# Mutating a minibinder against an anti-sigma factor antagonist

The target was an anti-sigma factor antagonist from Bacillota.

Target sequence: MLKTEFKNNILTAYIDGEIDHDSAAEIRTKIDAAVQTNKPKLLCLDFSKVSFMDSSGIGLVMGRYRQMKLVGGALRVINIPDRLYRLFEMSGLESLGVLR

Starting binder: SNVDVSDKAEVKRFYLEFFQKLLAAEGDPETIDNLFDQAFDVLMYAAAGDVKKASRAYRKFQKNEGKFLAAN

The predicted pose of the binder on its target:
């Protein structure tokens, strides 16, 4: 389940539930459409309600980081549950300064 | 070009090199997302010591990377 909010040039995507290969594809499509429509300066991905994530979640974040960079915007990942944080550390995303 | 997936340090170097390359890559966004996913699978399984799954993930990554490079 994905909900989006656009306010003050910040697009926030609230991801709810499991991120796996199938749901990641749907989430990607919705986020990309919202970015195209709103052209935000900042895309925030809120992980507070993510119950499970496999490697497809990393691909989702990395792809959005790359896309925002191409248009001169920024990405931030917020509210990562403690149990998922090690996956984000392993992925190299921390070195890009996008966590929190 | 052939990564020893039982060698955790070699897998980490592979992943970090690919990570940097793909940040600059051009191509279909879904394909690029999937390549990040597949490369990270190799890292996760190798870190967990699951050589069998790491090997499968690495072969899948190589196949899909090859298709991506041929298309671009």
């Amino acid at each position: 389940m994905l909900k989006t909010e656009f306010k003050n040039n910040i697009l926030t995507a609230y991801i709810d539930g499991e991120i796996d290969h199938d749901s990641a594809a749907e989430i990607r499509t919705k986020i990309d459409a919202a970015v195209q429509t709103n052209k935000p300066k900042l895309l925030c991905l809120d992980f507070s309600k993510v119950s499970f994530m496999d490697s497809s979640g990393i691909g989702l974040v990395m792809g959005r980081y790359r896309q925002m960079k191409l248009v001169g915007g920024a990405l931030r990942v917020i509210n990562i549950p403690d149990r998922l944080y090690r996956l984000f550390e392993m992925s190299g995303l921390e070195s890009l300064g996008v966590l929190r | 070009s052939n990564v020893d997936v039982s060698d955790k340090a070699e897998v980490k170097r592979f992943y970090l090199e690919f990570f940097q390359k793909l940040l600059a890559a051009e191509g279909d966004p879904e394909t690029i997302d999937n390549l990040f996913d597949q490369a990270f699978d190799v890292l996760m399984y190798a870190a967990a010591g699951d050589v069998k799954k790491a090997s499968r993930a690495y072969r899948k990554f190589q196949k899909n990377e090859g298709k991506f490079l041929a298309a671009n």

Every structure and binding outcome here came from prediction, and none was measured.

## Round 1: A47I

The A47I variant was predicted to bind about as well as the starting design, which stayed in place. In the binder's second helix, A47 only grazed target M90, and the larger isoleucine did no more. Nearby, binder L43 lost its contact with that methionine.

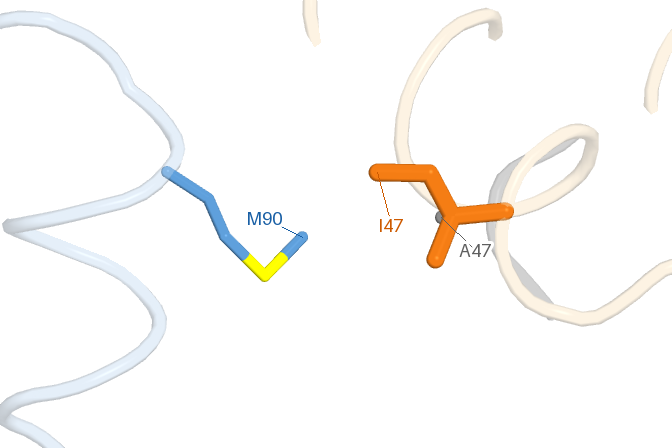
A47I beside target M90, with the old side chain in gray, the new one in orange and the target in blue. In every panel, a dashed line is a polar contact in that particular model; the text goes by what most predictions agree on, which may be fewer bonds.

## Round 2: D37A

With D37A, predicted binding went up sharply, making this the best design so far. The helix 2 aspartate had hydrogen-bonded to target S55 and rested against S55 and S56. Alanine kept only the packing against S55, while binder F36 gained contact with target G63. Burying a carboxylate is costly, and the hydrogen bond may not have repaid that cost.

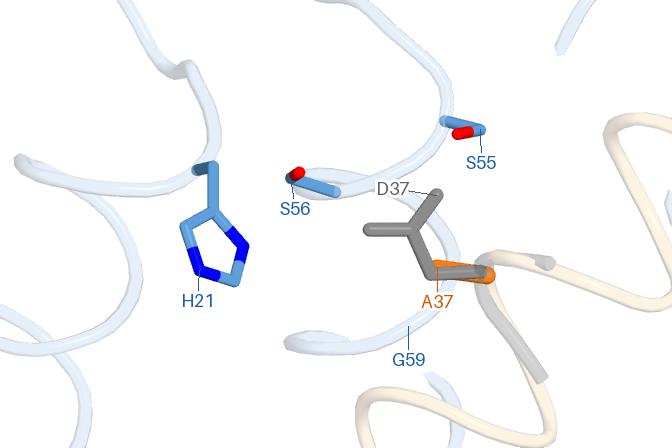
D37A with target H21, S55, S56 and G59.

## Round 3: F40V

Modelled binding after F40V was worse than that of the best design so far. From helix 2, F40 had spanned target S55, I58, L87, M90 and S91. Valine reached only S55 and I58, probably leaving too much of this largely hydrophobic patch uncovered.

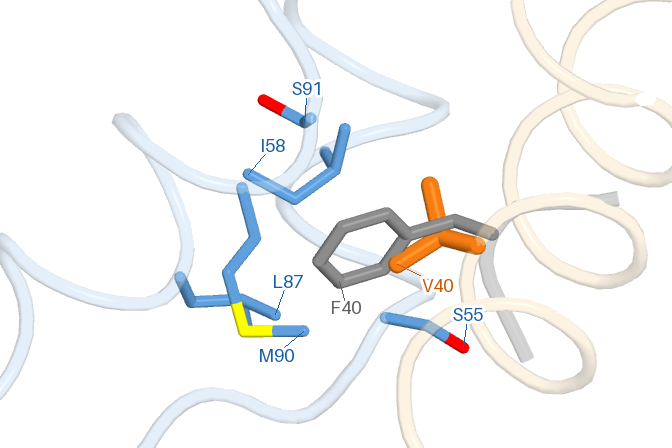
F40V among target S55, I58, L87, M90 and S91.

## Round 4: L22A

When the binder carried L22A, its predicted affinity held steady, and the mutation was not kept. This helix 1 residue hydrogen-bonded to target R66 through its backbone, so alanine could supply the same bond as leucine.

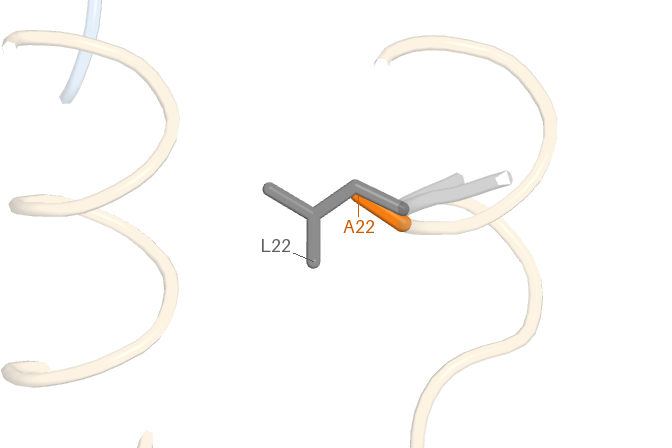
L22A, with no target residue close enough to draw.

## Round 5: D41W

The computed verdict on D41W was strongly detrimental. Tryptophan, like the helix 2 aspartate it replaced, hydrogen-bonded to target S55, and it also leaned against that serine. However, binder L43 lost touch with target M90, so the bulky ring may have disturbed how the helix sat.

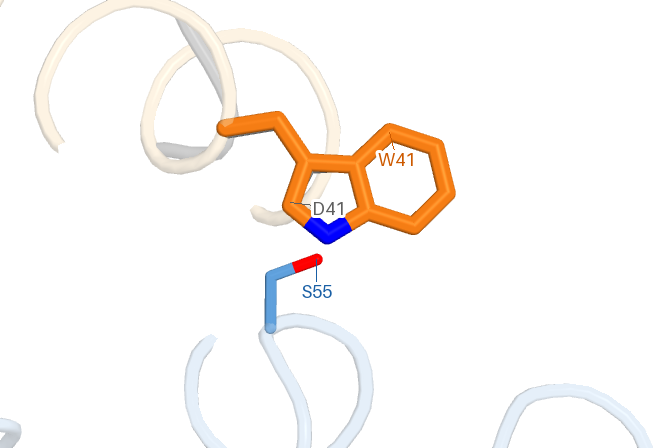
D41W next to target S55.

## Round 6: F36S

Predicted binding stayed put with F36S, and phenylalanine was retained. Its ring, on helix 2, had touched target M62 and G63, whereas serine reached only M62. Binder E30 also lost its salt bridge to target R28. New helix 1 contacts may have compensated: binder L22 settled against target M62 and R66, and binder L23 against target K69.

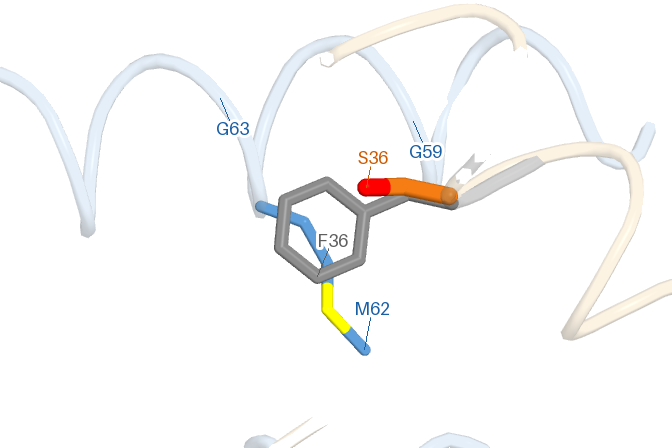
F36S with target G59, M62 and G63.

## Round 7: A37Y

After A37Y, the binder was expected to bind worse than the best design so far. Alanine had touched only target S55, while tyrosine contacted H21, S55 and S56 and hydrogen-bonded to H21. Both aspartate and tyrosine thus made more contacts than alanine yet fared worse, suggesting that this spot suited a small side chain.

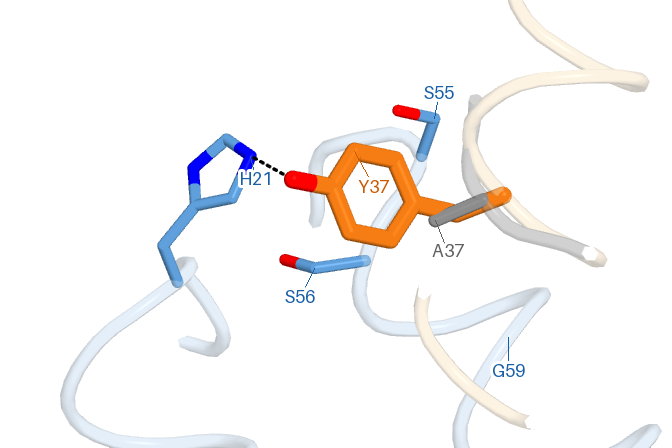
A37Y with target H21, S55, S56 and G59.

## Round 8: D41A

With D41A in the binder, computed affinity fell. Alanine gave up the hydrogen bond to target S55 and only brushed the serine. The same substitution had helped at position 37, a helical turn away, but here the polar contact appeared worth having.

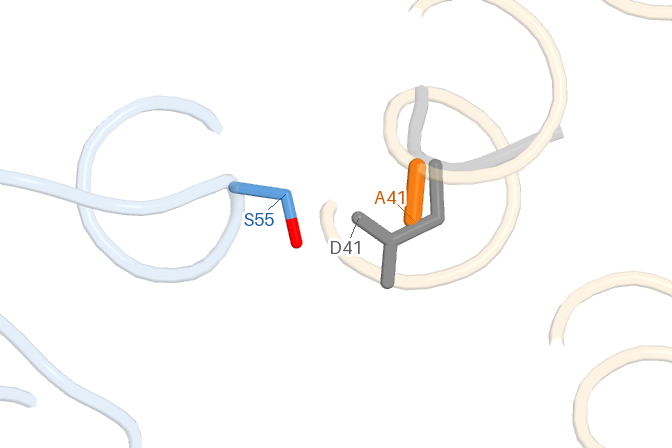
D41A next to target S55.

## Round 9: I32E

The I32E variant was predicted to be highly detrimental. In helix 2, I32 had lain against target R66, whereas glutamate found no lasting partner despite its opposite charge. Binder F36 and L43 also lost their respective contacts with target G63 and M90. Arginine has a hydrocarbon stem as well as a charged tip, and nonpolar packing may have been what mattered here.

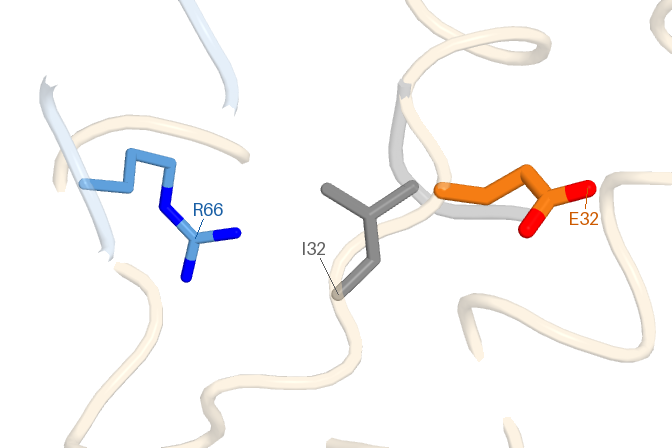
I32E beside target R66.

## Round 10: L23F

Modelled binding was about unchanged by L23F, so leucine stayed. From helix 1, L23 had touched target Y65. Phenylalanine kept that contact, extended to target R66 and K69, and made a backbone hydrogen bond to R66. The wider footprint brought no evident benefit.

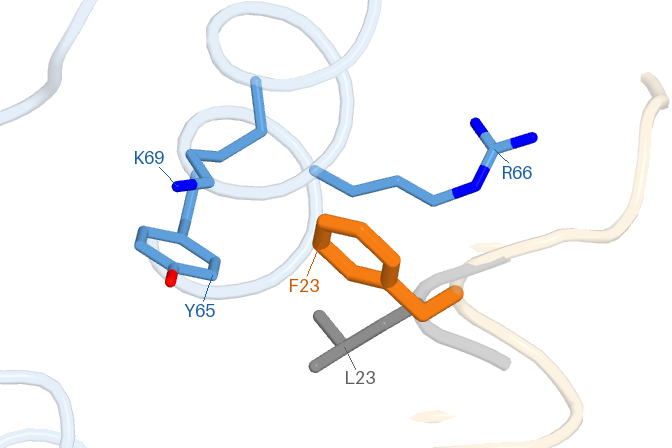
L23F with target Y65, R66 and K69.

## Round 11: D41N

Predicted binding after D41N was on par with that of the best design so far, which kept its aspartate. Asparagine preserved the hydrogen bond to target S55. Together with the alanine and tryptophan results, this suggested that position 41 needed a compact hydrogen-bonding group, with the charge optional.

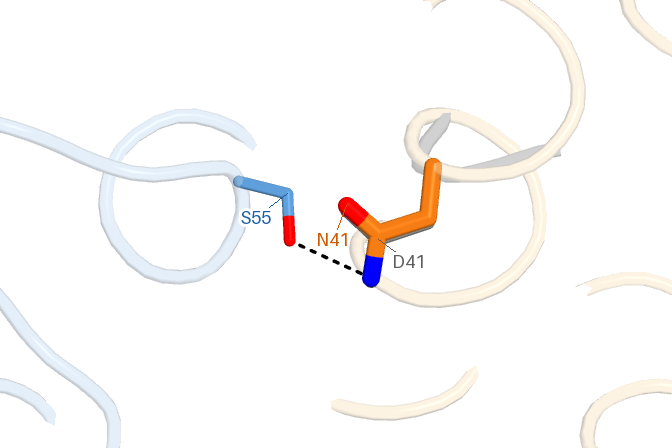
D41N next to target S55.

## Round 12: F40M

When the binder carried F40M, its predicted affinity dropped. Methionine reached the same target residues as phenylalanine, namely S55, I58, L87, M90 and S91, so the contacts alone did not explain the loss. A flat, rigid ring may have filled the patch better than a flexible chain.

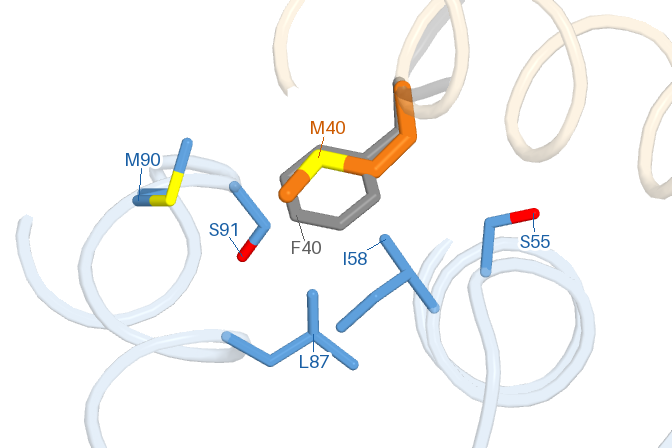
F40M among target S55, I58, L87, M90 and S91.

## Round 13: D33L

The prediction for D33L was severely unfavorable. In helix 2, D33 had formed salt bridges with target R28 and R64 while sitting against G59. Leucine touched R28 and G59 but could not pair with either charge, which probably accounted for the large drop.

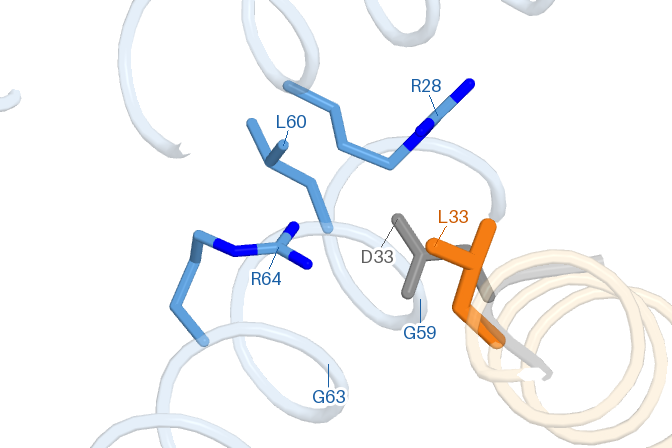
D33L with target R28, G59, L60, G63 and R64.

## Round 14: F40L

Computed binding went down with F40L. Leucine held on to target S55, I58, L87 and S91 but missed M90, and binder F36 came away from target G63. Valine, methionine and leucine had all fallen short of phenylalanine, implying that hydrophobicity alone was not enough.

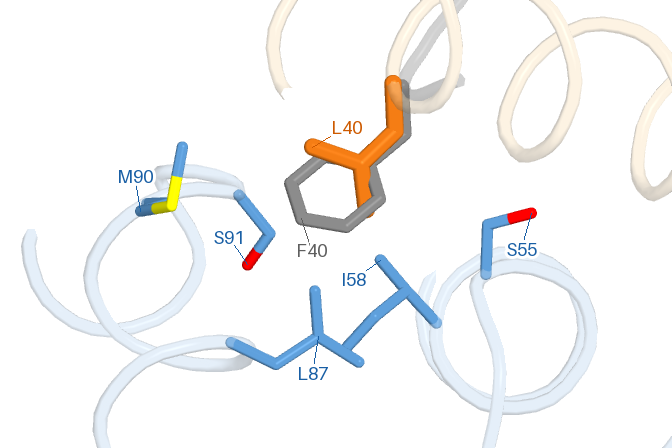
F40L among target S55, I58, L87, M90 and S91.

## Round 15: E65Y

Predicted binding after E65Y was better than that of the best design so far, and the mutation was carried forward alongside D37A. Binder position 65, in helix 3, made no consistent target contact as either glutamate or tyrosine. Elsewhere, binder L22 lost its backbone hydrogen bond to target R66. The contacts did not explain the gain.

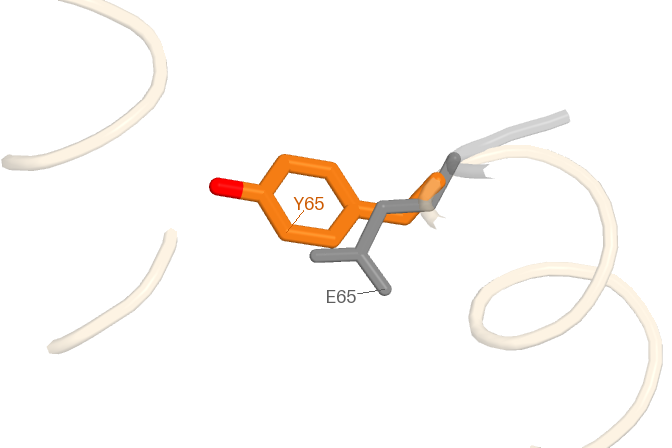
E65Y on the binder, with no target residue near enough to show.

## Round 16: L16G

With L16G in the binder, expected affinity remained about level, and the mutation was left behind. Neither residue at this helix 1 position engaged the target steadily. Glycine often destabilizes helices, but no clear penalty appeared here.

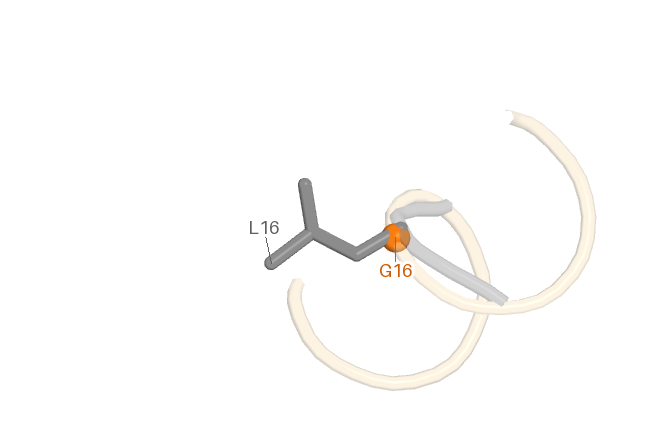
L16G, with no target residue within drawing range.

## Round 17: L23Y

The modelled verdict on L23Y was detrimental. By now, binder L23 rested against target Y65 and R66. Tyrosine added contact with target K69 and a backbone hydrogen bond to R66, the same footprint that had been harmless with phenylalanine. Its extra hydroxyl may have been poorly accommodated, although the contacts did not show this and the two mutations were made in different designs.

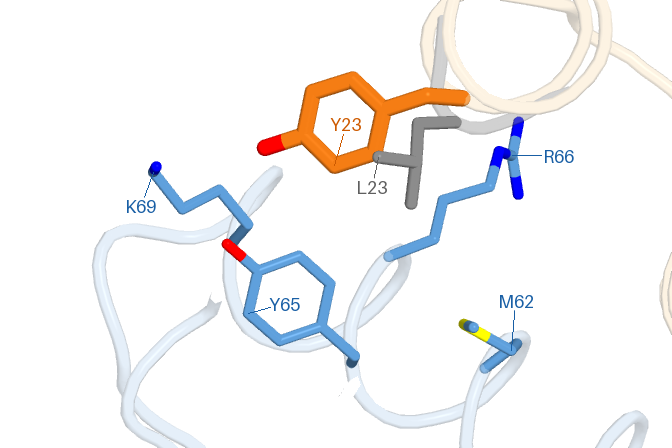
L23Y with target M62, Y65, R66 and K69.

## Round 18: F19V

Predicted binding rose with F19V, and the mutation was kept. In helix 1, F19 had touched target M62 and L96, while valine retained only M62. The smaller side chain may have let the helix sit more comfortably, but the contacts offered no clear reason.

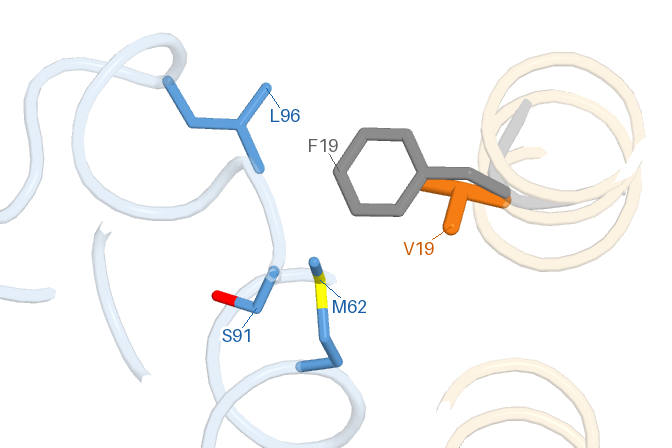
F19V with target M62, S91 and L96.

## The resulting design: F19V+D37A+E65Y

The best design overall carried F19V+D37A+E65Y. It was predicted to bind far better than the start, with a confidently modelled interface.

Final binder: SNVDVSDKAEVKRFYLEFVQKLLAAEGDPETIDNLFAQAFDVLMYAAAGDVKKASRAYRKFQKNYGKFLAAN

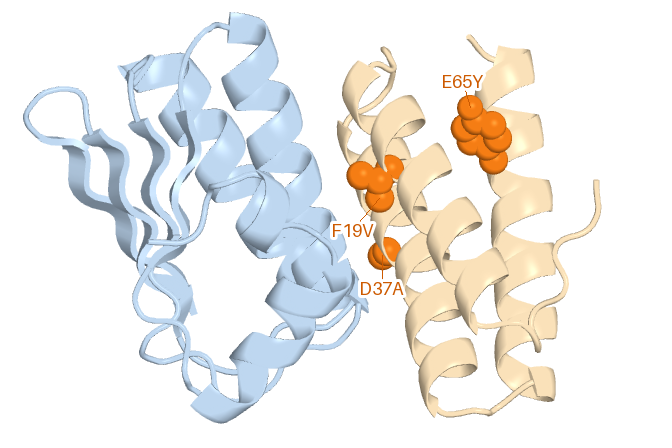
The whole final complex, with the target in pale blue, the binder in pale orange and the F19V+D37A+E65Y side chains as orange spheres.

## What this target wants from a binder

In the predictions, binder helix 2 carried most of the interface. They favored phenylalanine at 40 over the patch around target I58, L87 and M90, aspartate at 33 to pair with target R28 and R64, and nonpolar isoleucine at 32 against target R66. Facing target S55, they preferred a small alanine at 37 and a compact hydrogen-bonding residue, aspartate or asparagine, at 41.

On binder helix 1, the predictions favored valine at 19 against target M62, and leucine or phenylalanine at 23 against target Y65 and R66. They also favored tyrosine at binder position 65, for no visible reason. Binder positions 16, 22, 36 and 47 tolerated the mutation tried at each.

The predictions argued against replacing the binder's ring at 40 with a nonaromatic side chain, making 33 hydrophobic, or placing an acid at 32 or 37. They also disfavored tyrosine at 23 or 37 and either alanine or tryptophan at 41. On this target, extra contacts were not in themselves a sign of better predicted binding.